User: A phenylalanine is the lone aromatic residue in this mostly helical site, on a MalT-like TPR region domain-containing protein from the Terrabacteria group. How do substitutions affect a nanobody against it? Both chains are numbered sequentially.

Target: MAHASRFHWGEVGTPLHFLRGEWQIARAYALAGMGESALYHARHCLSMCESENIGDFDLAFAHEAMARAYQVLGDETQKQVHLKEALAAAETIAKQENKDYLLSELQSIFDRQ

Starting nanobody: QVQLVESGGGLVQAGGSLRLSCAASGFTIDRYIIYWYRQAPGKEREWVAAIVVKSNLQEYADSVKGRFTISRDNAKNTVYLQMNSLKPEDTAVYYCYVYVKRPYWGQGTQVTVSA

Here is the predicted structure of the unmutated complex.
Amino acid sequence: MAHASRFHWGEVGTPLHFLRGEWQIARAYALAGMGESALYHARHCLSMCESENIGDFDLAFAHEAMARAYQVLGDETQKQVHLKEALAAAETIAKQENKDYLLSELQSIFDRQ
Amino acid sequence: QVQLVESGGGLVQAGGSLRLSCAASGFTIDRYIIYWYRQAPGKEREWVAAIVVKSNLQEYADSVKGRFTISRDNAKNTVYLQMNSLKPEDTAVYYCYVYVKRPYWGQGTQVTVSA
């Protein structure tokens, strides 16, 4: 499969696989309007990026998950902090298709007004 | 239909300034993140700046921080890129970009910075 797909998660049992699972859970809770649960899993995702020194694609999505959770919670200040970090991390994403995927998810945060 | 039209490019001496405009139509920019990219001859397209229009949150590539400023005018449905202290390496076609259910690019505006 080409890198044009929305994403392909890492191997089972790796820190990356667990991290990306946390992202999916955070997103599901945010879509359900459960801001506190979304934030819990998003924070875990971000903490794993930091502890494993994971950058670019996964770091950008961790911050996107934080911003999405704070949007649900109505915390505009924290939402903006994490949007800024997501945009900064997105700069290092090498493939445009992967960057487009991140940017589409960032944009969707605003579509849920 | 979503459309982005860049203008304001041109030839300028190193150290000079230019202001680019990105006029949007087919959507209102207020709820969108708008980006500037550039592509120099023989190189891949690279991100330059982004603005979260609603909050005016801005982010820049390291290579342009302190020299370029992204801004918006919601009434004109337009995003700007103020480019100061221009260098020959800023020579590129500049594009604006938005994701509205799919990626949209403008046709670009040429910026040429002579030494």
């Amino acid at each position: 499969m080409a890198h044009a797909s929305r994403f392909h998660w890492g191997e089972v049992g790796t820190p990356l696989h667990f991290l990306r699972g946390e992202w999916q859970i955070a997103r599901a809770y945010a879509l359900a309007g459960m801001g506190e649960s979304a934030l819990y899993h998003a924070r875990h995702c971000l903490s794993m990026c930091e502890s494993e020194n994971i950058g670019d694609f996964d770091l950008a999505f961790a911050h996107e998950a934080m911003a999405r959770a704070y949007q649900v919670l109505g915390d505009e200040t924290q939402k903006q902090v994490h949007l800024k970090e997501a945009l900064a991390a997105a700069e290092t994403i090498a493939k445009q298709e992967n960057k487009d995927y991140l940017l589409s998810e960032l944009q969707s945060i605003f579509d849920r007004q | 239909q979503v459309q982005l039209v860049e203008s304001g490019g041109g030839l300028v001496q190193a150290g000079g300034s230019l202001r680019l405009s990105c006029a949007a139509s087919g959507f209102t920019i207020d709820r969108y993140i708008i980006y500037w990219y550039r592509q120099a001859p023989g190189k891949e397209r690279e991100w330059v700046a982004a603005i979260v229009v609603k909050s005016n949150l801005q982010e820049y590539a390291d290579s342009v921080k302190g020299r370029f400023t992204i801004s918006r005018d919601n009434a004109k449905n337009t995003v700007y890129l103020q480019m100061n202290s221009l260098k020959p390496e800023d020579t590129a076609v500049y594009y604006c970009y938005v994701y509205v259910k799919r990626p949209y690019w403008g046709q670009g505006t040429q910026v040429t910075v002579s030494a």

Model: Every structure and binding outcome here is predicted, not measured. Each design is compared with the parent sequence, the best so far.

User: What do Y35->W in CDR1, and K54->H and S55->N in CDR2, do?

Model: They give a large predicted loss. Y35 lies against target L87 and L103, S55 meets target Q80, and K54 has no stable partner. The variant cannot be placed reliably; tryptophan may crowd the leucines.

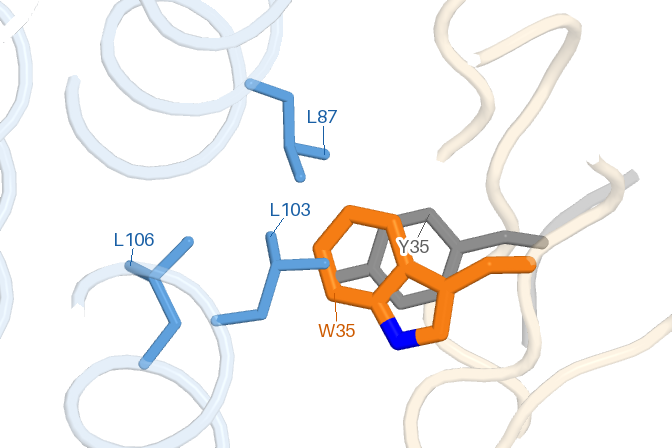
Y35->W near target L87, L103 and L106, with the old side chain gray, the new orange and target residues blue. The close-ups each come from a single predicted structure, whose polar contacts are dashed; the text goes by what most predictions agree on, which may be fewer bonds.

User: And L57->S in CDR2, with Y97->F and P103->R in CDR3?

Model: This is expected to be a much weaker binder, with no dependable pose. Serine offers less surface than L57 presents to target L83 and K84, and phenylalanine lacks the hydroxyl for Y97's hydrogen bond to target D100, which P103 only grazes. Any of the three could be responsible.

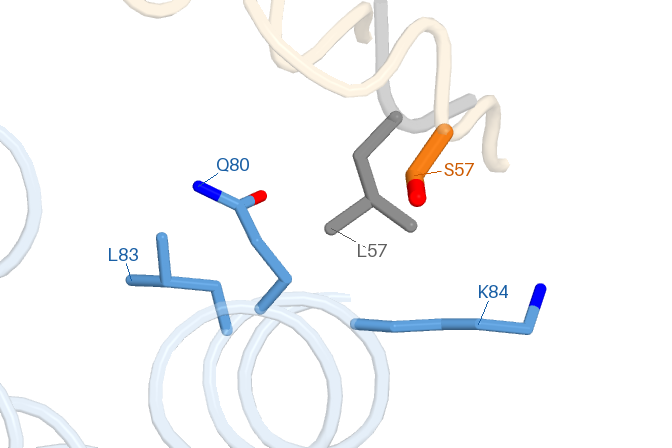
L57->S beside target Q80, L83 and K84.

User: What about I33->L in CDR1 with Y99->S in CDR3?

Model: The pair is predicted to be beneficial and enters the parent sequence. L33 keeps isoleucine's contacts with target L106 and F110 and its backbone hydrogen bond to Q107. Residue 99 leaves target S104 to touch Q107 and hydrogen-bond to D111. The pose shifts, perhaps because serine frees space, though neither substitution is isolated.

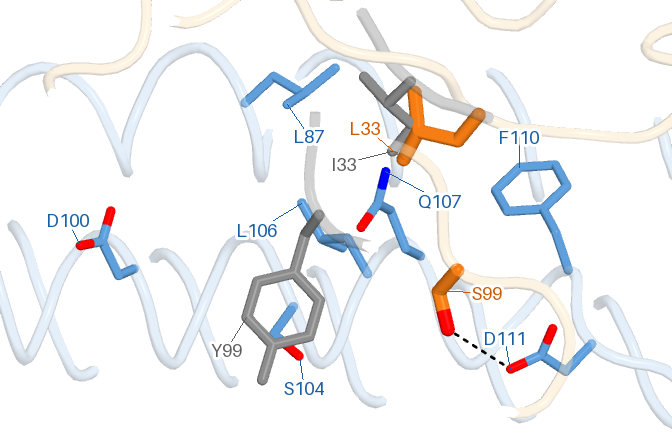
I33->L and Y99->S near target L106, Q107, F110 and D111.

User: How does Y32->R in CDR1 fare?

Model: It is a predicted gain and is carried forward. Tyrosine only rests on target F110. Arginine keeps that contact, hydrogen-bonds to F110's backbone and forms a salt bridge with target D111, which S99 releases. A positive charge seems to suit this acidic spot.

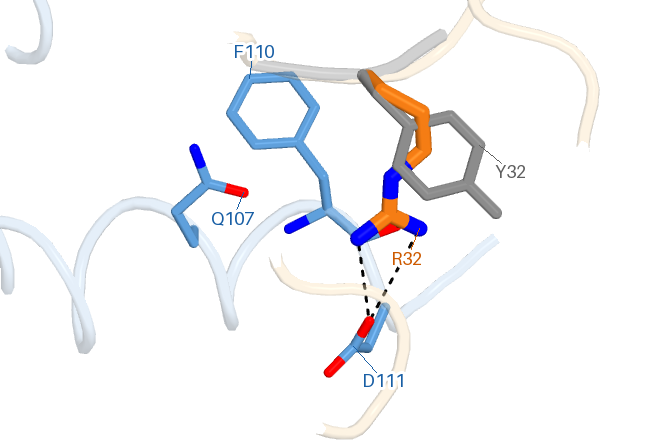
Y32->R with target Q107, F110 and D111.

User: And R31->K in CDR1 with V52->L in CDR2?

Model: A large loss is predicted, and no convincing pose emerges. R31 merely brushes target F110 and Q113, while V52 sits against F110. Leucine may be too long there, but the lysine could also matter.

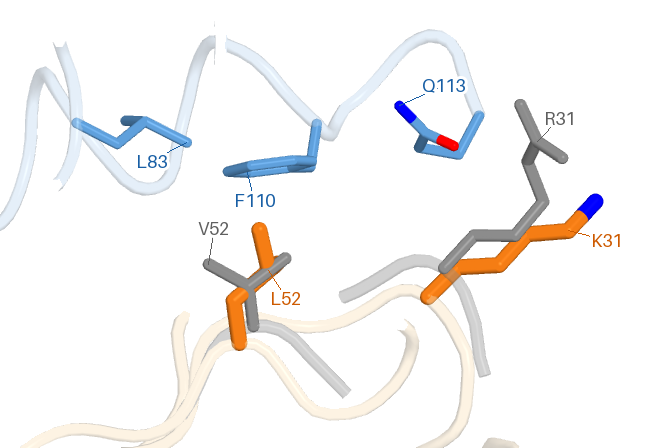
V52->L and R31->K with target L83, F110 and Q113.

User: What does S99->I do alone?

Model: It is predicted to be strongly deleterious. Residue 99 trades its contact and backbone hydrogen bond with target Q107 for packing against L103 and S104. The pose moves, and binder R32 and Y35 lose hydrogen bonds to the target backbone. The bulkier side chain probably displaces them.

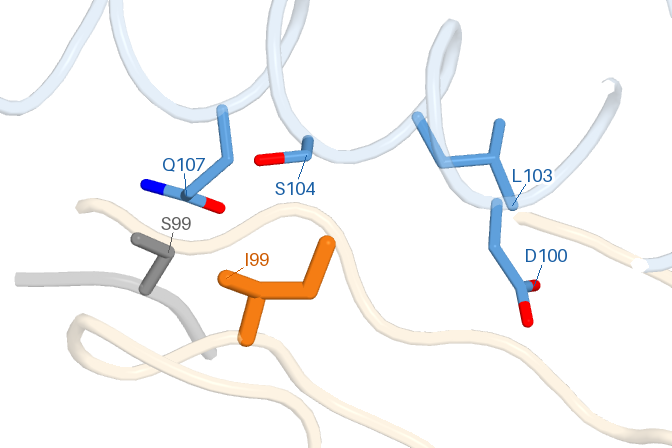
S99->I among target D100, L103, S104 and Q107.

User: And R32->Y, L33->I and S99->W together?

Model: Expect a weaker binder. Y32 touches target Q107 but forfeits the D111 salt bridge, while I33 retains target L106 and F110. W99 spreads over target D100, S104 and Q107 in a shifted pose, without serine's backbone bond. Lost charge and added bulk are both plausible causes.

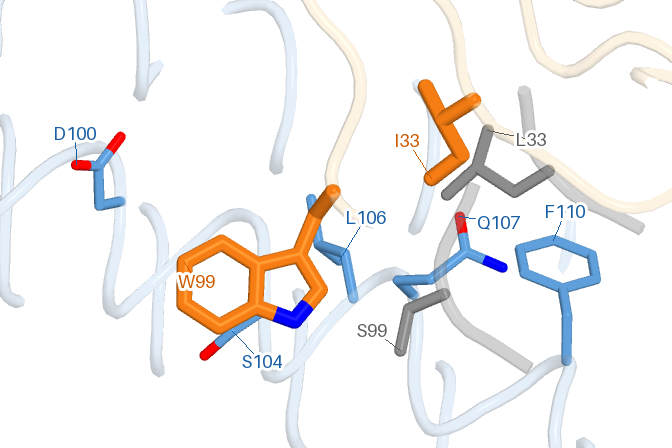
L33->I and S99->W near target S104, L106, Q107 and F110.

User: What about Y35->L, K54->I and L57->F?

Model: This design is expected to be a stronger binder and becomes the parent sequence. L35 keeps only its packing with target L103, and I54, like lysine, has no steady partner. F57 extends from target Q80 onto L83 and L87, a good hydrophobic match. The pose shifts, and binder R31 hydrogen-bonds to target Q107 and F110. Credit cannot be divided.

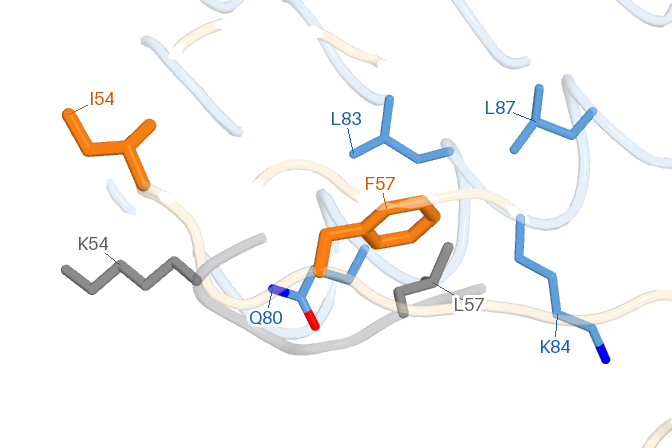
L57->F and K54->I with target Q80, L83, K84 and L87.

User: And L33->Y, L35->Y and S99->Y?

Model: The predicted loss is large, with no trustworthy pose. L33 and L35 rest on target L106 and L103 respectively, and S99 skims target S104 and Q107. Three added rings may overfill that space.

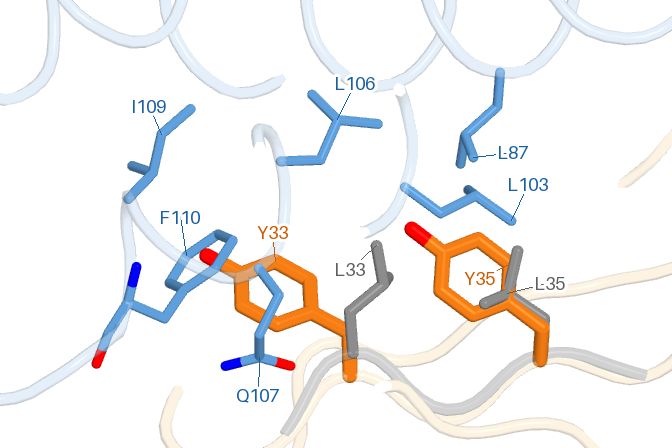
L33->Y and L35->Y overlaid on the parent's pose, near target L103, L106 and F110.

User: What of R31->E, L33->N and P103->L?

Model: These are predicted to be highly deleterious, leaving the placement uncertain. Glutamate removes R31's like-charge clash with target R112 but may repel target D111. Polar asparagine is a poor match for target L106, and the proline touching target D100 is gone. No single cause stands out.

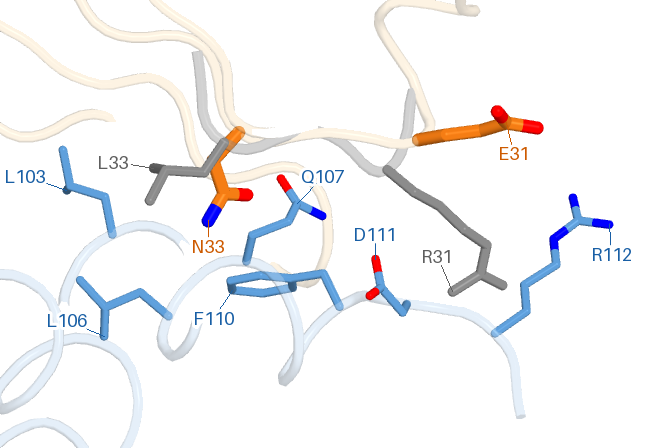
R31->E and L33->N overlaid on the parent's pose, near target L106, D111 and R112.

User: How about R32->N alone?

Model: That is a predicted loss. Asparagine still touches target Q107 and adds a hydrogen bond to it, but gives up the D111 salt bridge. A short neutral group apparently cannot replace the charge.

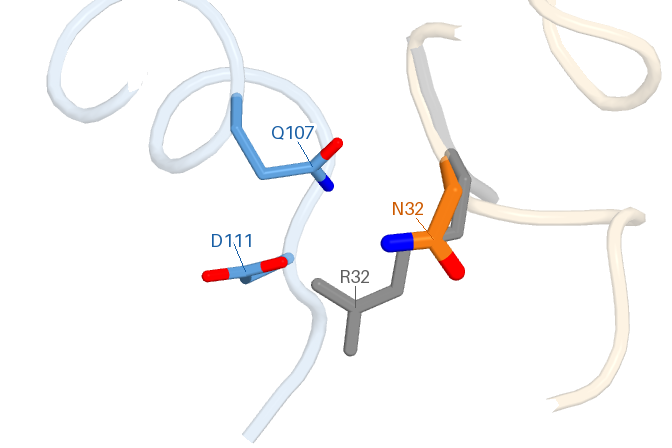
R32->N with target Q107 and D111.

User: And R31->W with Y97->L?

Model: A far weaker binder is expected, without a reliable pose. Leucine cannot make Y97's hydrogen bond to target D100, and tryptophan may fit badly where R31 meets target Q107, F110 and R112.

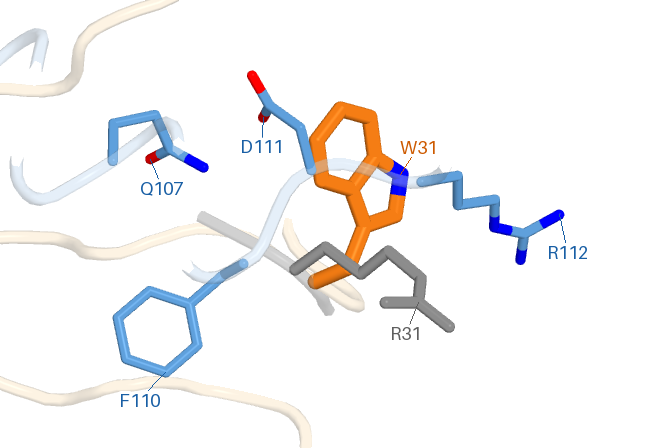
R31->W overlaid on the parent's pose, with target Q107, F110, D111 and R112.

User: What about R31->S and P103->S?

Model: They bring a large predicted loss and no credible pose. Serine lacks R31's reach along target F110 and R112. Replacing the proline beside target D100 may also loosen CDR3.

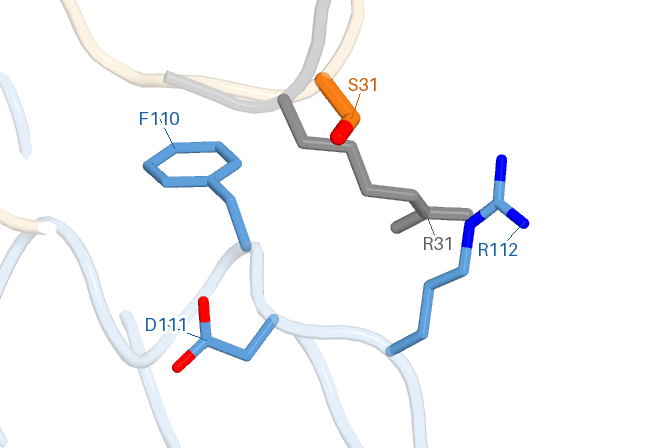
R31->S near target F110, D111 and R112.

User: And V52->M alone?

Model: It is predicted to be deleterious. Methionine touches target F110 just as valine does. Binder L33 loses target L106, although binder E59 gains a salt bridge to target K84. The contacts do not clearly explain the result.

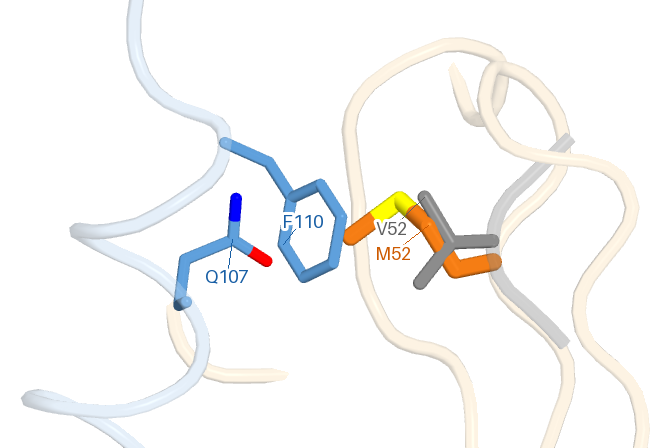
V52->M with target Q107 and F110.

User: What do L33->I, L35->V and F57->L do?

Model: They yield a predicted gain and join the parent sequence. I33 adds target F110 to L106, V35 keeps target L103, and L57 covers target L83 and K84 instead of Q80, L83 and L87. Binder framework Y37 now reaches target Q96 and K99. Compact side chains may allow closer seating, though none is tested alone.

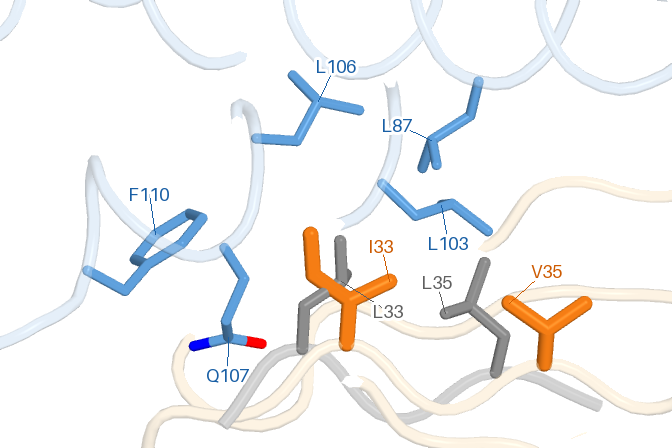
L33->I and L35->V near target L103, L106 and F110.

User: And R32->L, with A50->T and V52->Y in CDR2?

Model: This design is expected to be a much weaker binder, and its pose is unresolved. Leucine cannot form the salt bridge to target D111, while threonine and tyrosine enlarge small residues lying against target L87 and F110, respectively. Each could contribute.

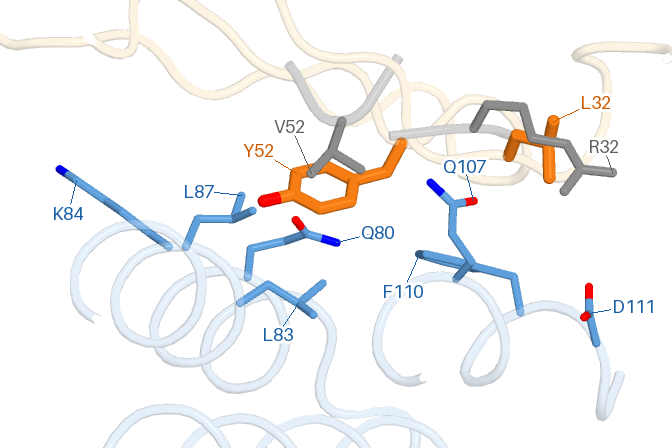
V52->Y and R32->L near target L83, L87, F110 and D111.

User: What about I54->L and E59->D in CDR2?

Model: They are predicted to be neutral, so the parent sequence stays. Residue 54 nearly loses target F110. The shorter D59 keeps target L87, drops A88 and remains near the like-charged E91. Both substitutions conserve their chemistry, which may explain the tolerance.

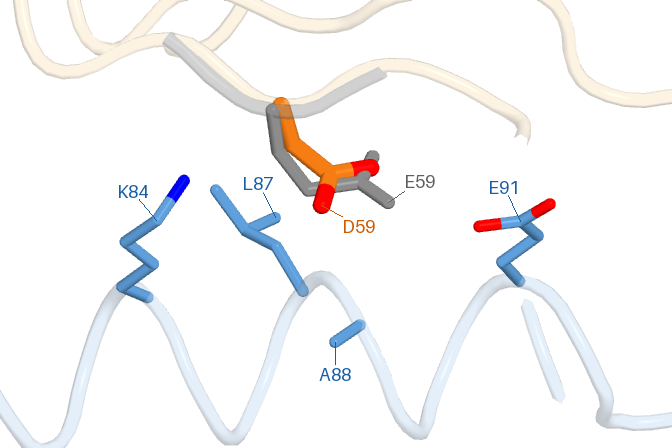
E59->D with target K84, L87, A88 and E91.

User: Which design is best overall?

Model: The one carrying Y32->R, Y35->V, K54->I and Y99->S relative to the start. It is expected to be a much stronger binder, with a confidently modelled interface.

Final nanobody: QVQLVESGGGLVQAGGSLRLSCAASGFTIDRRIIVWYRQAPGKEREWVAAIVVISNLQEYADSVKGRFTISRDNAKNTVYLQMNSLKPEDTAVYYCYVSVKRPYWGQGTQVTVSA

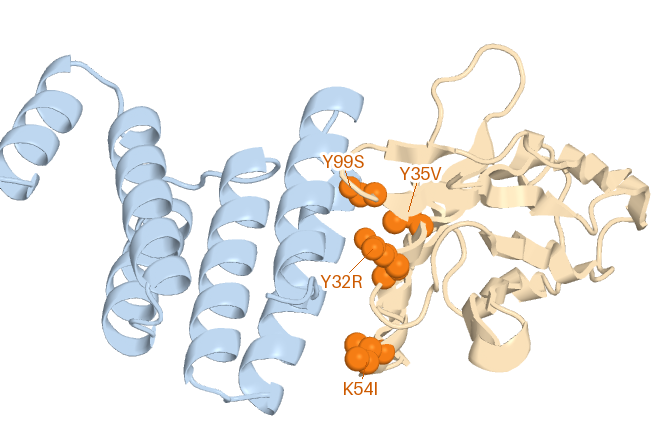
The final complex, with the target pale blue, the binder pale orange and side chains that differ from the start as orange spheres.

User: What does this target want from a binder?

Model: The predictions favor compact hydrophobic residues against the target's L83, L87, L103, L106 and F110. On the binder, that means isoleucine or leucine at 33, valine or leucine at 35, A50, V52, and leucine or phenylalanine at 57, with framework W47 also covering target L87 and L103.

Around that patch, they favor polar partners: binder R32 for target D111, Y97 for target D100 and Y37 for target Q96, plus backbone hydrogen bonds from binder 31 and 33 to target Q107. Small serine is preferred at binder 99. Binder R31, Y97 and P103 look worth keeping, although they are only replaced in combinations, as is A50.

The predictions argue against losing the charge at 32, enlarging 52 or 99 and, less certainly, placing aromatic rings at 33 or 35.